# Fitting a nanobody to MraZ

A tryptophan on a helix marks this site on the transcriptional regulator MraZ from a Phycisphaerae bacterium. The site also includes nonpolar side chains, a polar loop and a helical stretch rich in glutamate. The binder is a nanobody of 121 residues. None of these designs has been made or tested, so structures and binding effects alike are predictions.

Target sequence: MLFTGQTERSIDEKQRISIPKEMRKAFVTEDGSAVVYASPGPNDSIWLWPELKFEAWASMLEQSGLQEEVEMELAREIFSKTSRLEIDKAGRIRLPEKLLKFAQIERQAMLLGVQTHLEVVDANNRGASEDEIMPQQLRDLMHRVRKSRAQRP

Starting nanobody: QVQLVESGGRLVQTGGSLRLSCAASGDTKNIYVMGWFRQAPGKEREFVAAITGSEGRTYYADSVAGRFTISRDNAKNTVALQMNSLKPEDTAIYYCAAKDLISAVYEYDYWGQGTQVTVSS

The two are predicted to dock like this:
Amino acid sequence: MLFTGQTERSIDEKQRISIPKEMRKAFVTEDGSAVVYASPGPNDSIWLWPELKFEAWASMLEQSGLQEEVEMELAREIFSKTSRLEIDKAGRIRLPEKLLKFAQIERQAMLLGVQTHLEVVDANNRGASEDEIMPQQLRDLMHRVRKSRAQRP
Amino acid sequence: QVQLVESGGRLVQTGGSLRLSCAASGDTKNIYVMGWFRQAPGKEREFVAAITGSEGRTYYADSVAGRFTISRDNAKNTVALQMNSLKPEDTAIYYCAAKDLISAVYEYDYWGQGTQVTVSS
Repeated sequence: MLFTGQTERSIDEKQRISIPKEMRKAFVTEDGSAVVYASPGPNDSIWLWPELKFEAWASMLEQSGLQEEVEMELAREIFSKTSRLEIDKAGRIRLPEKLLKFAQIERQAMLLGVQTHLEVVDANNRGASEDEIMPQQLRDLMHRVRKSRAQRP
Repeated sequence: QVQLVESGGRLVQTGGSLRLSCAASGDTKNIYVMGWFRQAPGKEREFVAAITGSEGRTYYADSVAGRFTISRDNAKNTVALQMNSLKPEDTAIYYCAAKDLISAVYEYDYWGQGTQVTVSS
């Protein structure tokens, strides 16, 4: 499933945020449980991953061109701050306080579909975010992906 | 996006010292690693040094350990490379690089354009 679009959601007093109904099945694992991996993301964000997509992203670190000691430090910083969350019967997840503080998210959030996962940002901190695709940003992303492939031995 | 600008590359004599600087601008809040690479003519780019995290842990290539020191000024978003006891084999284009803690790929995300260091015998 590709994650697309943007949706505003509130975060309640118990730190819960609703996953859009049409996206919930993407988080169902092989054993039938509905699970979200919540990791720190860039630009004051939280990334919400289906299990298989998280595992694929995590495995890329082992194949990186980084120096081993730097790679190990990055792994500690990312995975020690990642939580495995269950989606409740109402379709909500409870975001850890540490991740909300990391992302500076208070009561209103924006959920952005970013292909393989959801990105959660504070609704007031989208930056100068537009409802429009900015071609240069997309072009920059594609350049980085191609550069990564070209640098492999 | 992040822009990296190196400065300080020049001609120096063997045994001399040189300090390179790299200034980061733009959306720098996600940067976790800053470092230096170098590329001599006809050779592949090689790692020189890196500084990471809020604690500022440092890592060096064996070829420069004990001679080069990487440091960071978080207030100015700059990283410096102090190069002492320079040798002709240190001659290269030196590139600043930075990596966000989290990105779509696990490699350095940003690169400067390079600054030339030439060590004469």

Numbering runs sequentially along each chain, without an antibody scheme. At the start, the binder's CDR3 loop covers target W57 and its neighbours, while CDR1 and CDR2 hydrogen-bond to target E73. Each mutant is compared with its parent, the best design so far.

## L101F

Which way does binding move with L101F? Sharply downward in the prediction, so the parent stays.

Binder L101, in CDR3, rests against E77 and I78 on a target helix. The mutant has no reliable pose, so its contacts cannot be read. A rigid ring may fit this spot less well than leucine.

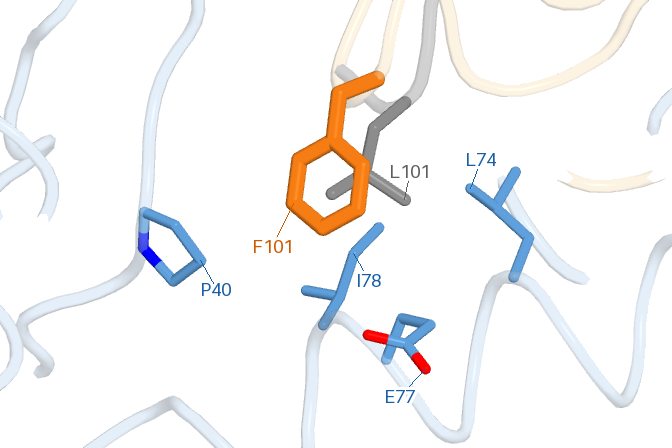
L101F beside target P40, L74, E77 and I78, with the old side chain gray, the new one orange and target residues blue. These views use one predicted model apiece and draw its polar contacts as dashes; the discussion ignores those that don't recur across predictions.

## Y106V

Does Y106V deserve priority among binders to make? No; predicted binding falls, and the swap is dropped.

In CDR3, Y106 lies against target W57, M60 and L61 and hydrogen-bonds to the W57 backbone. With valine, the binder's placement is uncertain. The short side chain probably cannot cover this nonpolar patch as a ring does.

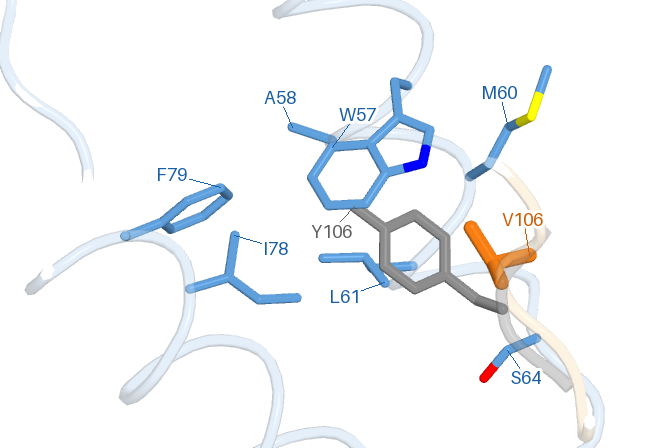
Y106V with target W57, M60, L61 and nearby residues.

## I102V

What does I102V do to binding? It is predicted to enhance it, and this mutant becomes the parent.

At this CDR3 position, valine meets the same target residues as isoleucine: P40, G41, P42, W47, W57 and I78. Elsewhere, binder Y106 gains contact with target S64, and binder Y110 loses target R144. The contacts give no clear explanation, though a smaller nonpolar group may settle more easily into the pocket.

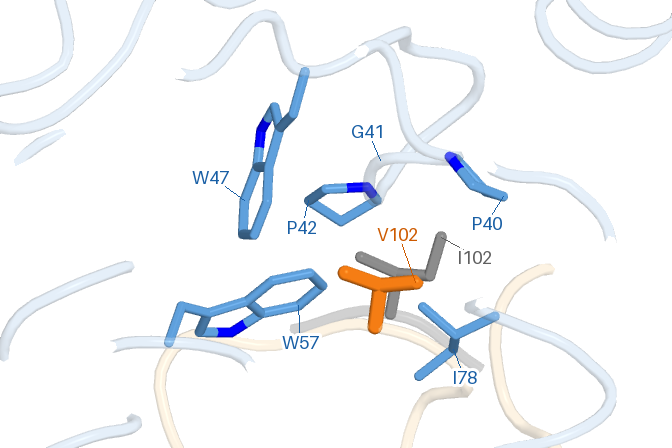
I102V among target P40, G41, P42, W47, W57 and I78.

## Y32F/D100L/Y110T

Does Y32F/D100L/Y110T strengthen the binder's hold? No, modelled binding gets much weaker, and none of the swaps is kept.

In the parent, Y32 of CDR1 lies along target E73, L74 and E77, hydrogen-bonding to both glutamates. In CDR3, D100 has no lasting partner and Y110 grazes target K147. The mutant cannot be placed with confidence. Phenylalanine lacks the hydroxyl that bonds to the glutamates, a plausible cost, but any of these swaps could contribute.

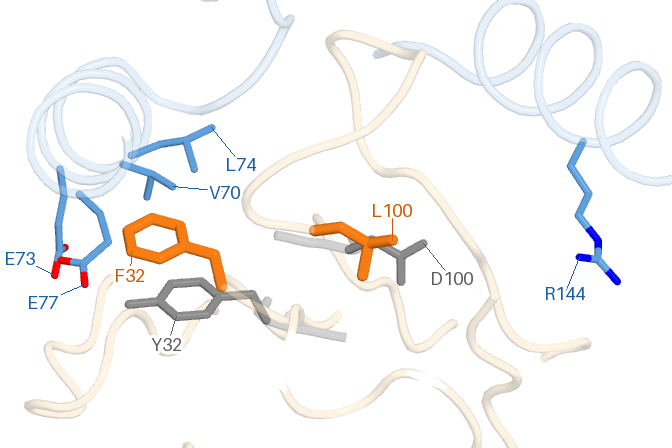
Y32F and D100L with target V70, E73, L74, E77 and R144.

## Y106I

What verdict does Y106I earn? Strongly unfavourable; computed binding drops steeply, and tyrosine stays.

Binder Y106 now touches target W57, M60, L61 and S64 and still bonds to the W57 backbone. Isoleucine, like valine, yields no dependable pose. Being nonpolar seems insufficient here, perhaps because a branched chain lacks a ring's broad, flat face.

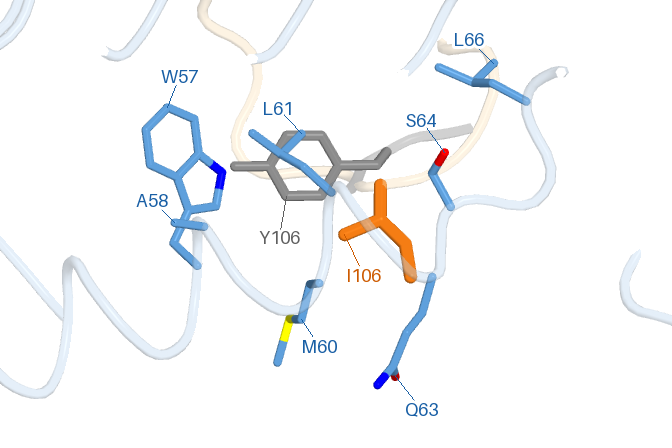
Y106I with target W57, M60, L61, S64 and their neighbours.

## N30Y/D100E/V105Y

In which direction does N30Y/D100E/V105Y take binding? Upward, by prediction, and all three swaps pass into the new parent.

In CDR1, N30 only skims target loop residues N43 and D44, whereas Y30 rests on both and hydrogen-bonds to D44. In CDR3, neither D100 nor V105 has a steady partner, but E100 brushes target P42 and Y105 leans on target M60. Binder Y106 loses target S64. The tyrosines plausibly help by reaching farther, though this mutant cannot apportion the credit.

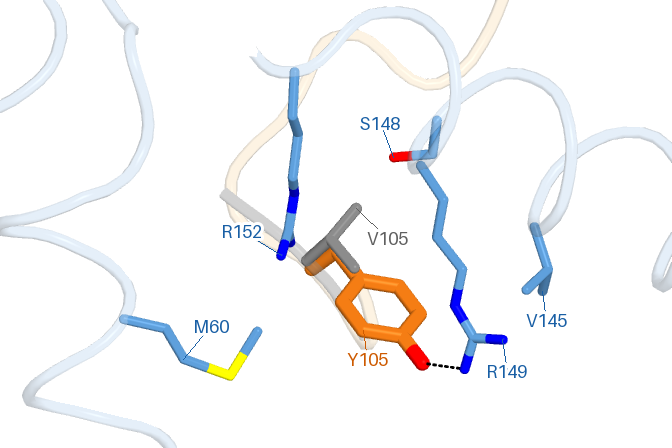
V105Y with target M60, V145, S148, R149 and R152.

## D109Y

Should D109Y be high on the list to make? No; expected binding falls a long way, and the parent stands.

D109, in CDR3, has no consistent contact with the target, and the mutant has no trustworthy pose, so contacts do not explain the loss. The aspartate may help maintain the loop's shape.

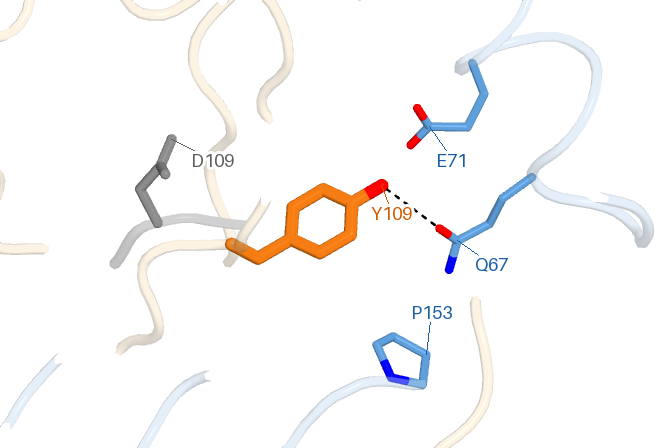
D109Y with target Q67, E71 and P153.

## Y30S

How does Y30S affect binding? It impairs predicted binding, so Y30 remains.

Serine gives up the tyrosine's packing and its hydrogen bond to target D44, leaving only a faint touch on N43. Both side chains carry a hydroxyl, which suggests that reach and ring surface are what matter at this target loop.

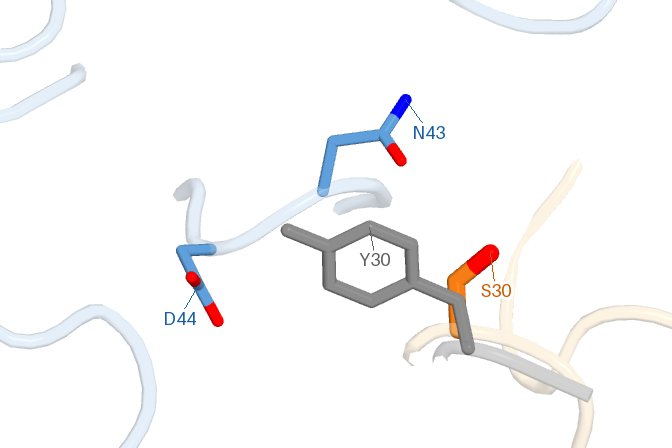
Y30S beside target N43 and D44.

## S103D

Does S103D tighten the binder's grip? No, computed binding weakens, and serine is retained.

In this parent, S103 of CDR3 lightly touches target W47 and W57. Aspartate does the same and also grazes target H143, while binder Y106 loses its bond to the W57 backbone. A charge beside two tryptophans may be costly because it is partly shielded from water.

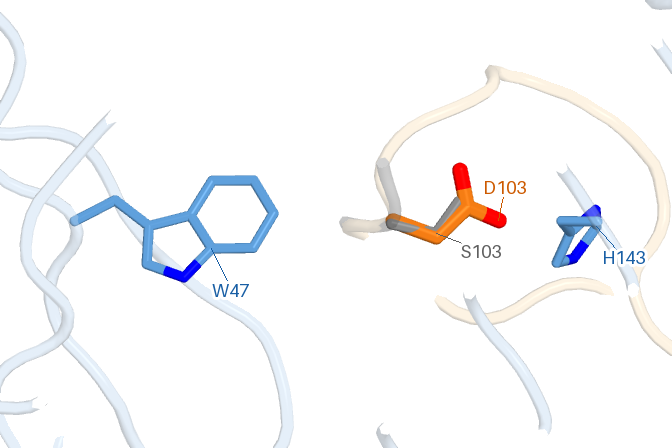
S103D beside target W47 and H143.

## Y106F

How should Y106F be judged? Favourably; predicted binding goes up, and the mutant takes over as parent.

Phenylalanine keeps the packing against target W57, M60 and L61 but cannot make the hydrogen bond. Read alongside valine and isoleucine, this suggests that the ring is the useful part of binder residue 106. It also makes the loss of that same bond a doubtful explanation for S103D.

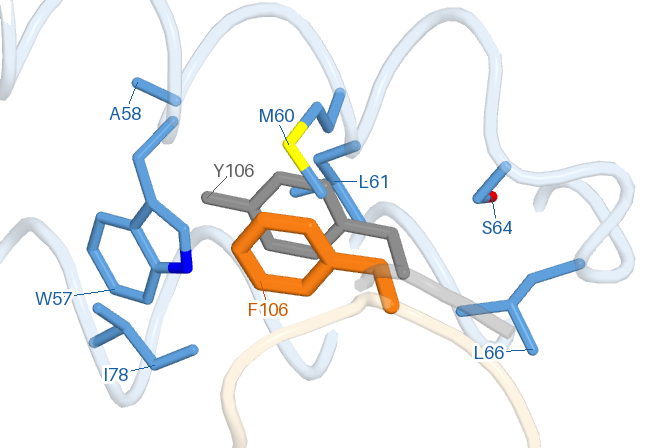
Y106F with target W57, M60, L61 and surrounding residues.

## L101Y

Where does binding go with L101Y? Downward in the model, so leucine stays.

Tyrosine preserves leucine's contacts with target E77 and I78, reaches the target's F102, and hydrogen-bonds to target K81 and the E77 backbone. These additions do not explain a loss. As with phenylalanine at binder position 101, accommodating a ring may carry a cost that extra contacts fail to repay.

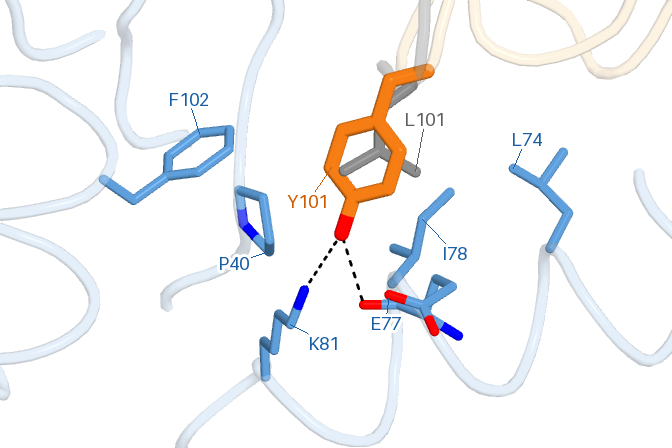
L101Y with target P40, L74, E77, I78, K81 and F102.

## V33I

Is there reason to prioritize V33I? None in particular; predicted binding is about the same, and the parent is kept.

In CDR1, V33 sits against target V70. Isoleucine meets target L74 instead, and the binder's pose shifts. Trading one nonpolar contact for another appears to be a roughly even exchange.

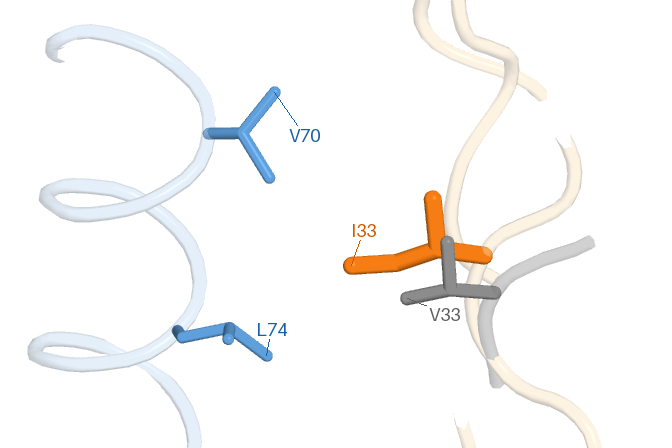
V33I beside target V70 and L74.

## A50M/V102Q/S103D

What effect does A50M/V102Q/S103D have? It severely impairs modelled binding and is set aside.

In the parent, A50 of CDR2 just reaches target V70, V102 occupies the pocket by target W47 and W57, and the S103 backbone hydrogen-bonds to W57. No convincing pose emerges for the mutant. Methionine may crowd the interface, and glutamine is long and polar for that pocket. S103D is already unfavourable alone in an earlier parent, but each swap's share here is unknown.

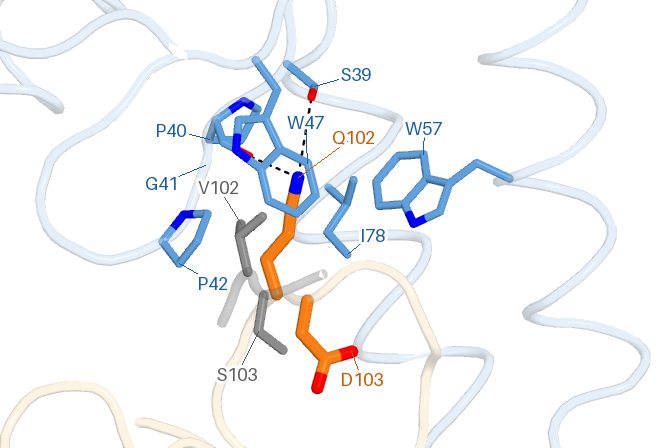
V102Q and S103D with target P40, P42, W47, W57, I78 and nearby residues.

## Y30V/S103T/Y110N

Does Y30V/S103T/Y110N give a firmer hold? No, binding is predicted to be far weaker, and the parent continues.

Binder V30 loses the tyrosine's hold on target D44 and scarcely meets N43. Binder Y110 lies against target R139 and hydrogen-bonds to it, whereas N110 finds no stable partner. T103 preserves serine's backbone bond to target W57. The lost tyrosine contacts are the likelier cause, in line with Y30S, though the swaps are not separated.

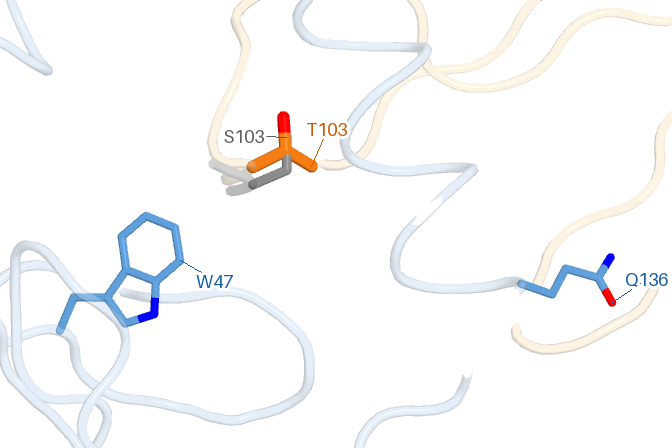
S103T beside target W47 and Q136.

## Y32R/T52D/F106S

What is the verdict on Y32R/T52D/F106S? Very unfavourable; computed binding plunges, and the swaps are discarded.

Binder Y32 and T52, the latter in CDR2, both hydrogen-bond to target E73, while F106 covers target W57, M60 and L61. The mutant's pose is too uncertain to read. Arginine replaces a ring lying along the helix, aspartate would bring like charge toward E73, and serine removes nonpolar surface. Any of these could hurt.

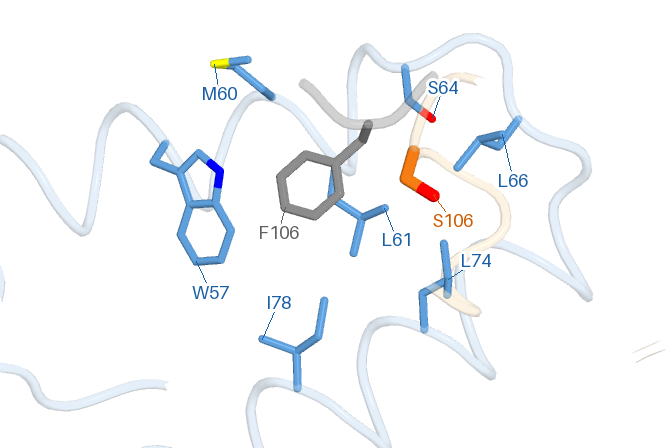
F106S laid onto the parent's pose, with target W57, M60, L61 and their neighbours.

## Y105Q

Which way does Y105Q push binding? Hardly anywhere; the prediction stays about flat, and the parent is unchanged.

Binder Y105 leans on target M60, whereas glutamine only brushes it, and the pose shifts. This ring therefore seems dispensable, unlike its neighbour at 106.

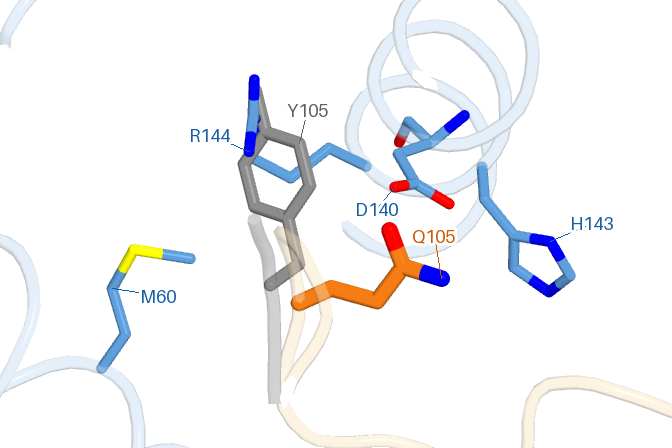
Y105Q with target M60, D140, H143 and R144.

## The resulting nanobody

The best design overall is N30Y/D100E/I102V/V105Y/Y106F. Its predicted binding is far better than the starting nanobody's, and its interface is modelled with confidence.

Final sequence: QVQLVESGGRLVQTGGSLRLSCAASGDTKYIYVMGWFRQAPGKEREFVAAITGSEGRTYYADSVAGRFTISRDNAKNTVALQMNSLKPEDTAIYYCAAKELVSAYFEYDYWGQGTQVTVSS

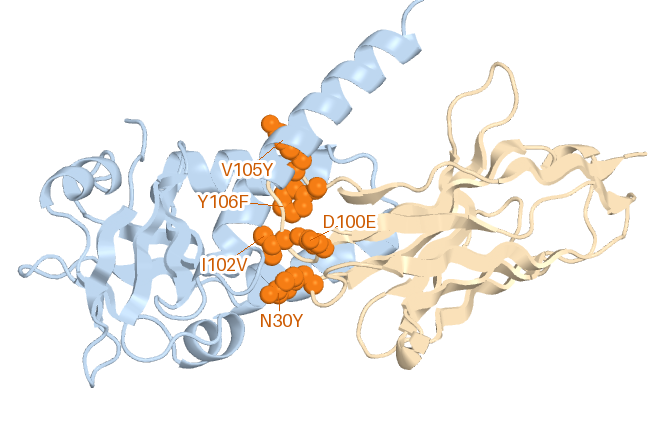
The whole final complex, with the target pale blue, the binder pale orange and side chains that differ from the start as orange spheres.

## What MraZ wants from a binder

The predictions favor a nonpolar CDR3 core of the proper shape around target W57. That means valine at binder position 102 for the pocket, phenylalanine at 106 over target W57, M60 and L61, and leucine at 101 against target E77 and I78. Uncharged serine suits binder position 103, whose backbone bonds to W57.

Around that core, they favor tyrosine at binder position 30 to reach target N43 and D44. Binder Y32, T52 and Y59 hydrogen-bond to target E73, and binder Y110 to target R139. These look worth preserving, although Y59 is never varied and the others change only in combination. Binder position 33 tolerates isoleucine, and 105 tolerates glutamine.

The predictions argue against aromatic rings at binder position 101, branched aliphatic chains at 106, short side chains at 30 and aspartate at 103. They also disfavor tyrosine in place of binder D109, even though that residue makes no steady contact with the target.